The target is MlaB, an intermembrane phospholipid transport system binding protein from Haemophilus influenzae: MLNWDLQKNNDKITLFLFGELSRSTLLPMWQQRGVFLSASTLDKTIVEWNLSDLQHIDSAGFAALCDFLRECQKLNKTVRLVYPPKQLLTLADLFGLSDWIANFI

The starting binder is an antibody Fv: VH: EVQLVQSGAEVKKPGESLKISCKGSGYTFTSNLIGWVRQMPGKGLEWMGIINPSFLVARYSPSFQGQVTISADKSITTAYLQWSSLKASDTAMYYCARINNPLSRRVMDLWGQGTLVTVSS VL: DIVMTQTPLSSPVTLGQPASISCRSSQSLLMLSGNNGLSWLQQRPGQPPRLLIYEASKRLSGVPDRFSGSGAGTDFTLKISRVEAEDVGVYYCMQGRPPRSTFGGGTKVEIK

Structure prediction before any mutation:
């Protein structure tokens, strides 16, 4: 199962991902992306994606996460990934995106 | 059977180190988080921190940050709570609990039996 | 951190009568995904805690249906429709919103 939440602090917004980000779990979050990726929601210059509670990620989940990161960049945000799991780094290598992912770490 | 089994009771002196354990069995250890909870004698429950054993990432309550170390060894499906220098105020019952990741709600659905730690001179 | 306040601190109840426990949070527990991050735990004398209710109102399998949870946002209630002798213990609410969880102070349920 996938769950997510958002916390606003003085200088940043943190998006938290819980559980599994995969083909079988991502659809509810994907359908709500217009809400949490909007300029009105992302009203700080720093957007942090905290993956510390993520237990599993597959190729579909990786693709969705990459899309979320790109949308944050389009909003001119300083984008960070914290606690990236080894599975994410392996997927980044598999898809030739390791240098791009490294910009957020 | 699905269970968390903790190490036995400890009697220690102030200044000594201690590492207590929590072994999970009967479920996929790396698919769930492990949390640690303190209960001081006659008091309520205090959330100490959590570890993701897939990635060996720990997070702490502010009251416990720098006071304890939470770790895990996924090869033996075991989480640990560790003090470098015990104080008398560390006397308490310590529980580990599984945070059920299929629910993804930080829900503590399985609890260890507890480890009583007594620190006295 | 989110402060969890339970009332009452003690709830003496006649056997077979209902009990009601309140839990209030200093911030909304409604997560962006639409779920309330609120659990209810029971701790019988001399035992570890056990989960009763998750997501404010969902009863864990094997928990008797005399236990029910309700509420949303900042105000939550656990009800025991007919208190039995085995229900004696301390009940805790717990919030699970990131980055850190917190417990309520507990409510002692006892037979008078």
């Amino acid at each position: 199962m996938l769950n997510w939440d958002l916390q606003k602090n003085n200088d940043k917004i943190t998006l938290f991902l819980f559980g599994e980000l995969s083909r079988s779990t991502l659809l509810p979050m994907w359908q709500q992306r217009g809400v949490f990726l909007s300029a009105s929601t992302l009203d700080k210059t720093i957007v942090e994606w905290n993956l510390s509670d993520l237990q599993h990620i597959d190729s579909a989940g990786f693709a969705a996460l990459c899309d979320f990161l790109r949308e944050c960049q389009k909003l001119n945000k300083t984008v960070r990934l914290v606690y990236p799991p080894k599975q994410l780094l392996t997927l980044a290598d598999l898809f030739g995106l390791s240098d791009w992912i490294a910009n957020f770490i | 059977e699905v269970q968390l089994v903790q190490s036995g009771a400890e009697v220690k002196k102030p200044g000594e180190s201690l590492k207590i354990s929590c072994k999970g069995s009967g479920y996929t250890f790396t698919s769930n988080l492990i949390g640690w909870v303190r209960q001081m004698p006659g008091k309520g429950l205090e959330w100490m921190g959590i570890i993701n054993p897939s990635f060996l990432v720990a997070r702490y309550s502010p009251s416990f940050q720098g006071q304890v170390t939470i770790s895990a060894d996924k090869s033996i499906t075991t989480a640990y709570l560790q003090w470098s220098s015990l104080k008398a105020s560390d006397t308490a019952m310590y529980y580990c609990a599984r945070i059920n990741n299929p629910l993804s709600r930080r829900v503590m659905d399985l609890w260890g039996q507890g480890t009583l730690v007594t620190v006295s001179s | 951190d989110i402060v969890m306040t339970q009332t009452p601190l003690s709830s003496p109840v006649t056997l077979g009568q209902p009990a009601s426990i309140s839990c209030r949070s200093s911030q909304s527990l409604l997560m962006l995904s639409g779920n309330n991050g609120l659990s209810w735990l029971q701790q019988r004398p001399g035992q570890p805690p056990r989960l009763l209710i998750y997501e404010a109102s969902k009863r864990l399998s094997g928990v008797p249906d005399r236990f029910s949870g309700s509420g949303a946002g900042t105000d939550f209630t656990l009800k025991i429709s007919r208190v039995e002798a085995e229900d004696v213990g301390v009940y805790y609410c717990m919030q699970g919103r990131p980055p850190r969880s917190t417990f309520g102070g507990g409510t002692k349920v006892e037979i008078k």

The site spans strand residues N3 to Q7, F16 and F18, and loop residues M1, G19, E20, S52 to H56 and Y83 to P85. Numbering is sequential along each chain. Binder residues are marked heavy or light, and unmarked residues are the target's. Every structure and binding outcome here is computed, not measured.

## Step 1: heavy S104I + light P99W

Heavy S104I + light P99W ranks just as poorly as the start, our first baseline. The starting Fv cannot be placed reliably on the target, and larger hydrophobic side chains in CDR-H3 and CDR-L3 do not change that. Neither is kept.

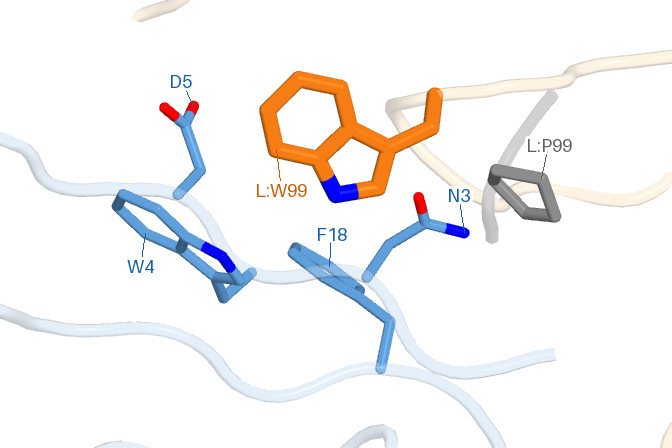
Light P99W near N3, W4, D5 and F18, with the old binder laid onto the new pose, the old side chain gray, the new one orange and target residues blue. Here and below, any dashes link polar atoms that lie close in one sampled model; the description keeps to bonds found in a majority of the models.

## Step 2: heavy N101G + light L32S

With heavy N101G + light L32S, the ranking is unchanged. Removing a CDR-H3 side chain and making a CDR-L1 position polar still gives no trustworthy interface, so the baseline stays.

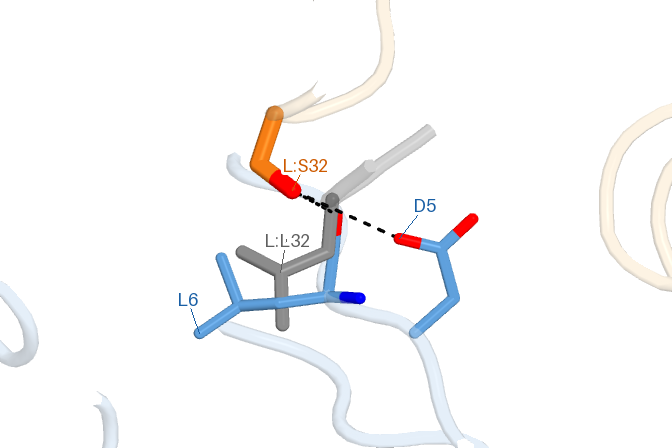
Light L32S near D5 and L6, with the old binder overlaid on the new pose.

## Step 3: light L32S + light N35T

Light L32S + light N35T ranks far better and becomes the baseline. A defined pose appears, with CDR-L1 against the target's N-terminal strand. Light S32 rests on D5, hydrogen-bonds to it through both backbone and side chain, and also bonds to the L6 backbone. Light T35 only grazes N3.

A small hydroxyl plausibly suits this polar stretch better than leucine. Yet the same serine did not rescue step 2, and neither substitution is tested alone, so the credit belongs to the pair.

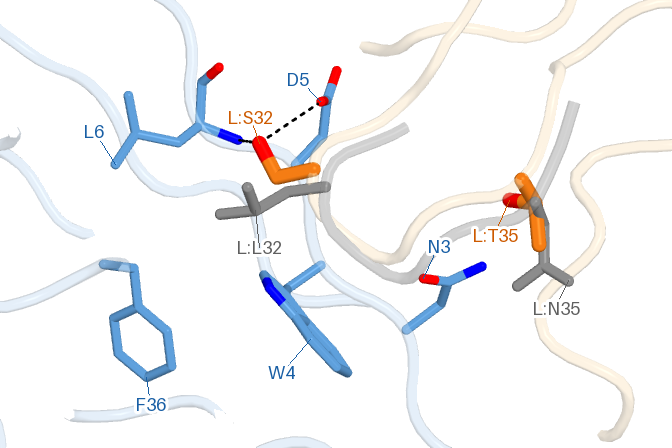
Light L32S + light N35T with N3, W4, D5, L6 and F36.

## Step 4: heavy N52D + heavy S104N

Predicted affinity is far lower for heavy N52D + heavy S104N, and the pose becomes uncertain. In the baseline, heavy N52 in CDR-H2 hydrogen-bonds to Q55 and the backbone of S52 and L54, while heavy S104 in CDR-H3 bonds to the backbone of M1 and L2. Aspartate lacks asparagine's donor group, which may matter here, but its effect is not isolated.

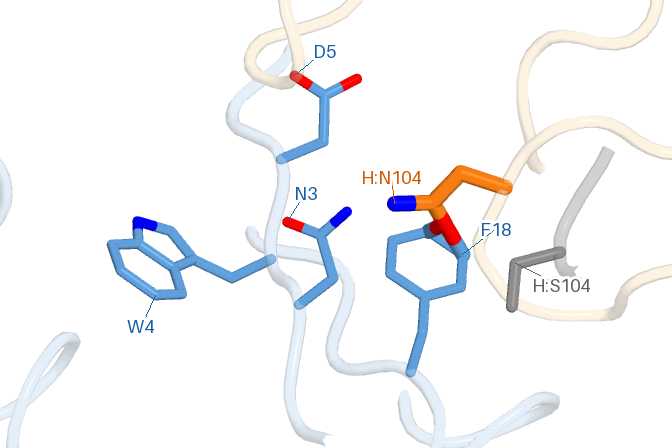
Heavy S104N near N3, W4, D5 and F18, with the old binder overlaid on the new pose.

## Step 5: heavy S104N

On its own, heavy S104N ranks worse. The asparagine bonds to the backbone of M1, F18 and G19, giving up serine's bonds to L2 and N3. Heavy N101 meanwhile loses its bonds to the G19 and D53 backbone, so the longer side chain may disturb its neighbor. The drop is smaller than in step 4, suggesting that heavy N52D added harm there.

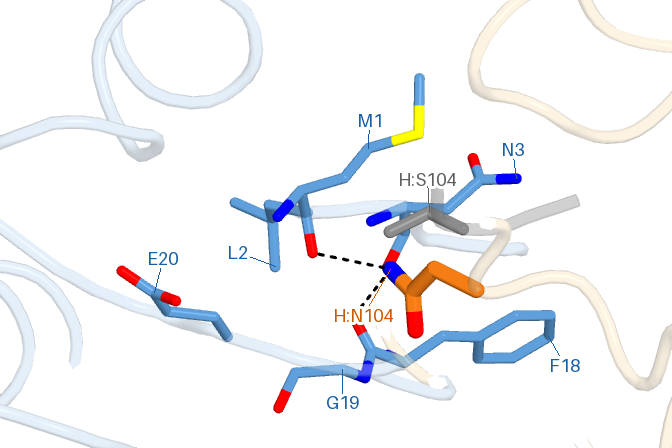
Heavy S104N with M1, L2, N3, F18, G19 and E20.

## Step 6: heavy P53T + heavy N101Y

Heavy P53T + heavy N101Y lowers predicted affinity. In CDR-H2, heavy T53 hydrogen-bonds to Q55, which proline only brushed. Heavy Y101 lies against F18 and D53 and bonds to D53 and N3, but asparagine's bonds to Q55 and the target backbone are gone. The pose shifts, perhaps to accommodate the ring, and the pair is dropped.

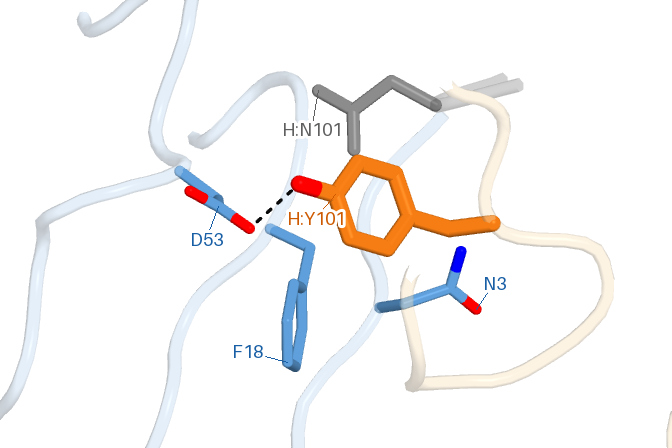
Heavy N101Y near N3, F18 and D53, with the old binder overlaid on the new pose.

## Step 7: heavy L33T

Heavy L33T, in CDR-H1, ranks worse. Leucine sat against D53 and Q55, whereas threonine hydrogen-bonds to D5 in a different pose. With the whole binder repositioned, that new bond says little about what the original location needs.

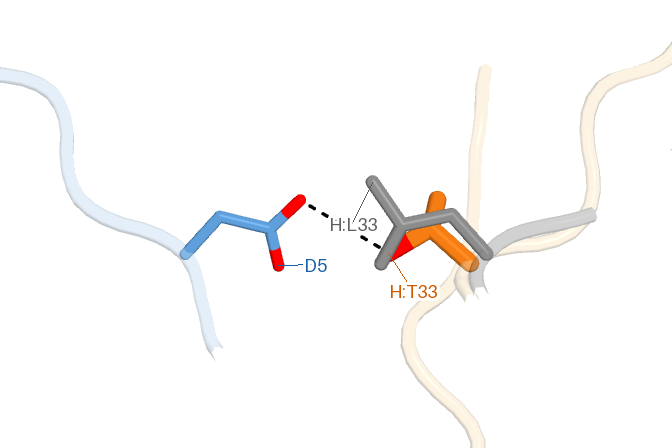
Heavy L33T near D5, with the old binder overlaid on the new pose.

## Step 8: heavy L33K + heavy R106Y

The combination heavy L33K + heavy R106Y ranks far worse, leaving no reliable pose. Both original residues touch D53: heavy L33 by packing, and heavy R106 in CDR-H3 through a salt bridge, while also lying against F18. Losing that charge pair is a plausible cause, though the lysine may contribute.

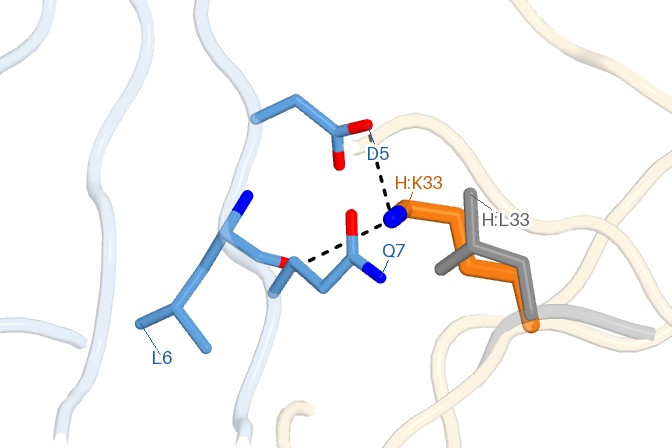
Heavy L33K near D5, L6 and Q7, with the old binder overlaid on the new pose.

## Step 9: heavy N32D

Predicted affinity is about the same with heavy N32D. This CDR-H1 position loses its backbone hydrogen bond to Q55, but heavy S54 gains a bond to the same glutamine, possibly compensating. The baseline stands.

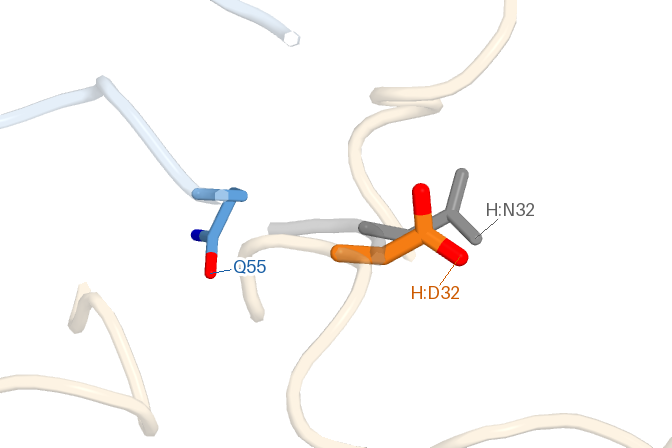
Heavy N32D beside Q55.

## Step 10: heavy N101Q

Heavy N101Q ranks far worse, and the binder no longer docks convincingly. Glutamine keeps the amide but adds a methylene, so the bonds to Q55 and the backbone of G19 and D53 probably depend on asparagine's exact reach. That fits the tyrosine result, and suggests glycine may have masked a benefit of light L32S in step 2.

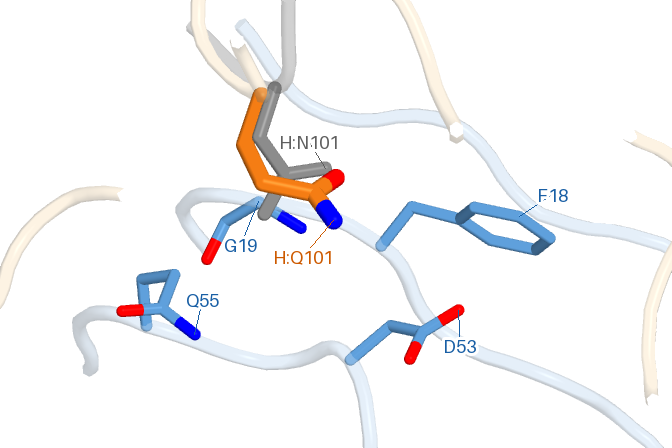
Heavy N101Q with F18, G19, D53 and Q55.

## Step 11: heavy V57R + heavy R105A

Predicted affinity is higher with heavy V57R + heavy R105A, and both enter the baseline. Heavy R57 in CDR-H2 leans on Y83, as valine did. In CDR-H3, heavy A105 touches F18, where arginine had no consistent partner, and heavy N101 now meets that ring too.

A compact methyl may let the loop settle against F18, though the two substitutions are not separated. The gain comes despite lost hydrogen bonds to the M1 and G19 backbone and a like-charge approach between heavy K74 and the target's K86.

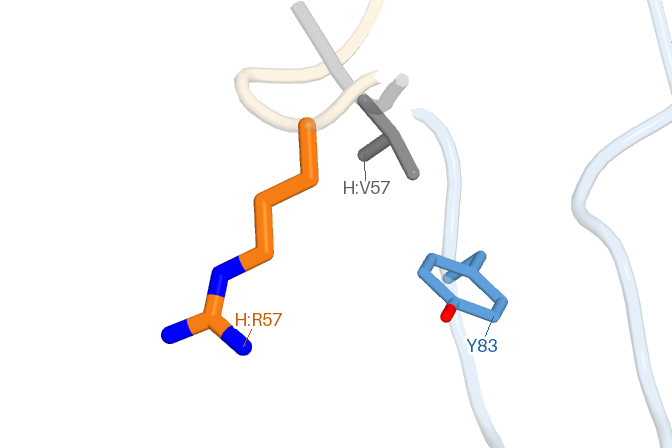
Heavy V57R near Y83, with the old binder overlaid on the new pose.

## Step 12: heavy N32F + heavy R106G

Heavy N32F + heavy R106G ranks far worse, with no dependable pose. Glycine can replace neither arginine's salt bridge to D53 nor its packing against F18, and phenylalanine adds bulk where heavy N32 bonded to Q55. As in step 8, suspicion falls on losing heavy R106, but again another substitution accompanies it.

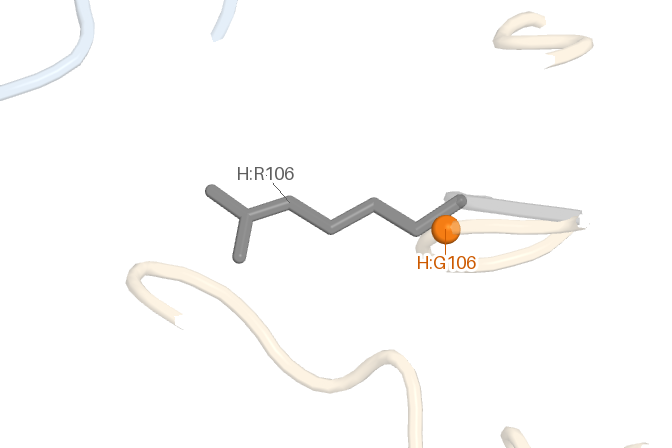
Heavy R106G, with the old binder overlaid on the new pose.

## Step 13: heavy L33S

Heavy L33S ranks better and is carried forward. Serine trades leucine's packing against D53 and Q55 for a hydrogen bond to Q55, and heavy N101 also gains one. A hydroxyl alone cannot be the explanation, since threonine ranked worse. Its extra methyl may fit poorly, or the different baseline may matter.

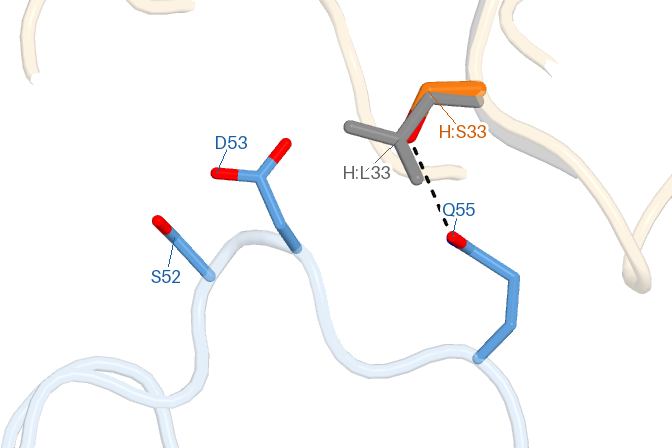
Heavy L33S with S52, D53 and Q55.

## Step 14: heavy P102K

Heavy P102K raises predicted affinity and joins the baseline. This CDR-H3 position keeps its backbone-to-backbone bond with M1 and its contact with G19, and now also reaches Q55. Heavy S31 and heavy N101 gain backbone bonds to Q55 as heavy S33 loses its own bond. The lysine forms no salt bridge, so reach or backbone freedom seems a likelier explanation than charge.

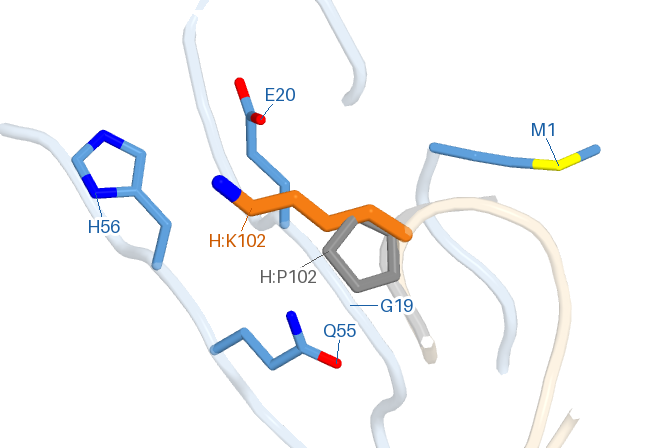
Heavy P102K with M1, G19, E20, Q55 and H56.

## Step 15: light P98D

With light P98D, predicted affinity is far lower, and the proline stays. It lies in CDR-L3 against F16 and F18, with its backbone bonded to Q7. Aspartate loses these contacts and merely skims Q7, probably because a carboxylate is a poor partner for two aromatic rings.

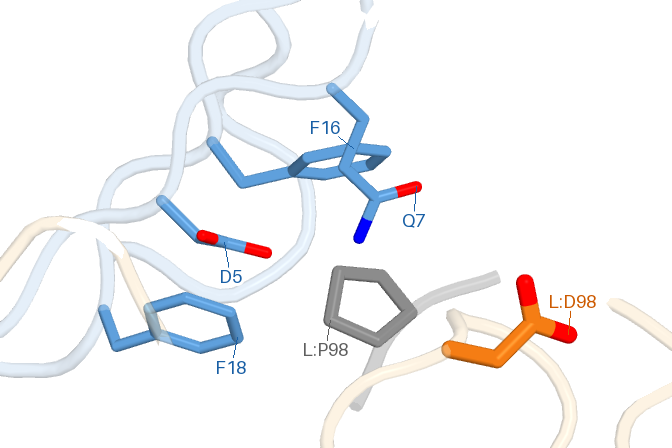
Light P98D with D5, Q7, F16 and F18.

## The resulting design

The best design, from step 14, ranks far better than the start. It carries heavy L33S + V57R + P102K + R105A and light L32S + N35T.

Its sequence is: VH: EVQLVQSGAEVKKPGESLKISCKGSGYTFTSNSIGWVRQMPGKGLEWMGIINPSFLRARYSPSFQGQVTISADKSITTAYLQWSSLKASDTAMYYCARINNKLSARVMDLWGQGTLVTVSS VL: DIVMTQTPLSSPVTLGQPASISCRSSQSLLMSSGTNGLSWLQQRPGQPPRLLIYEASKRLSGVPDRFSGSGAGTDFTLKISRVEAEDVGVYYCMQGRPPRSTFGGGTKVEIK

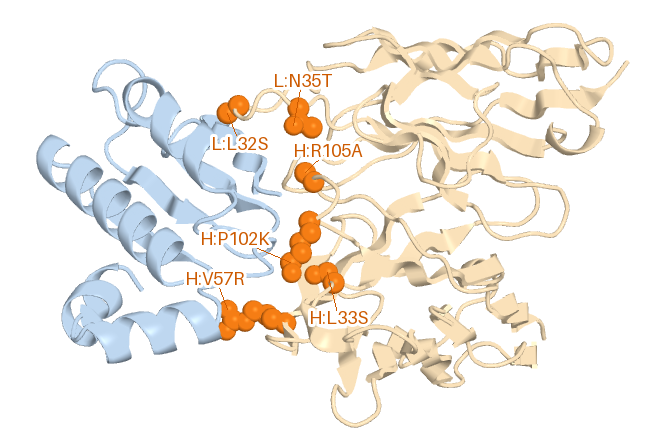
The whole final complex, with the target pale blue, the binder pale orange and side chains that differ from the start as orange spheres.

## What this target wants

Along the N-terminal strand, the predictions favor small hydroxyl side chains: light S32, light S33 and light T35 hydrogen-bond along N3 to L6, while light R97 pairs with D5. Against the aromatic patch they favor compact nonpolar residues, with light P98 on F16 and F18 and heavy A105 on F18.

Around S52 to Q55, they favor short amides at heavy N52 and heavy N101, serine at heavy 33, a long flexible side chain at heavy K102, and the positive charge of heavy R106 opposite D53. Heavy F55 and heavy R57 cover Y83 to P85.

The predictions argue against lengthening heavy N101 or heavy S104, placing threonine at heavy 33, or putting an acid at light 98. Replacing heavy N52 or heavy R106 also looks costly, though that evidence comes only from paired substitutions.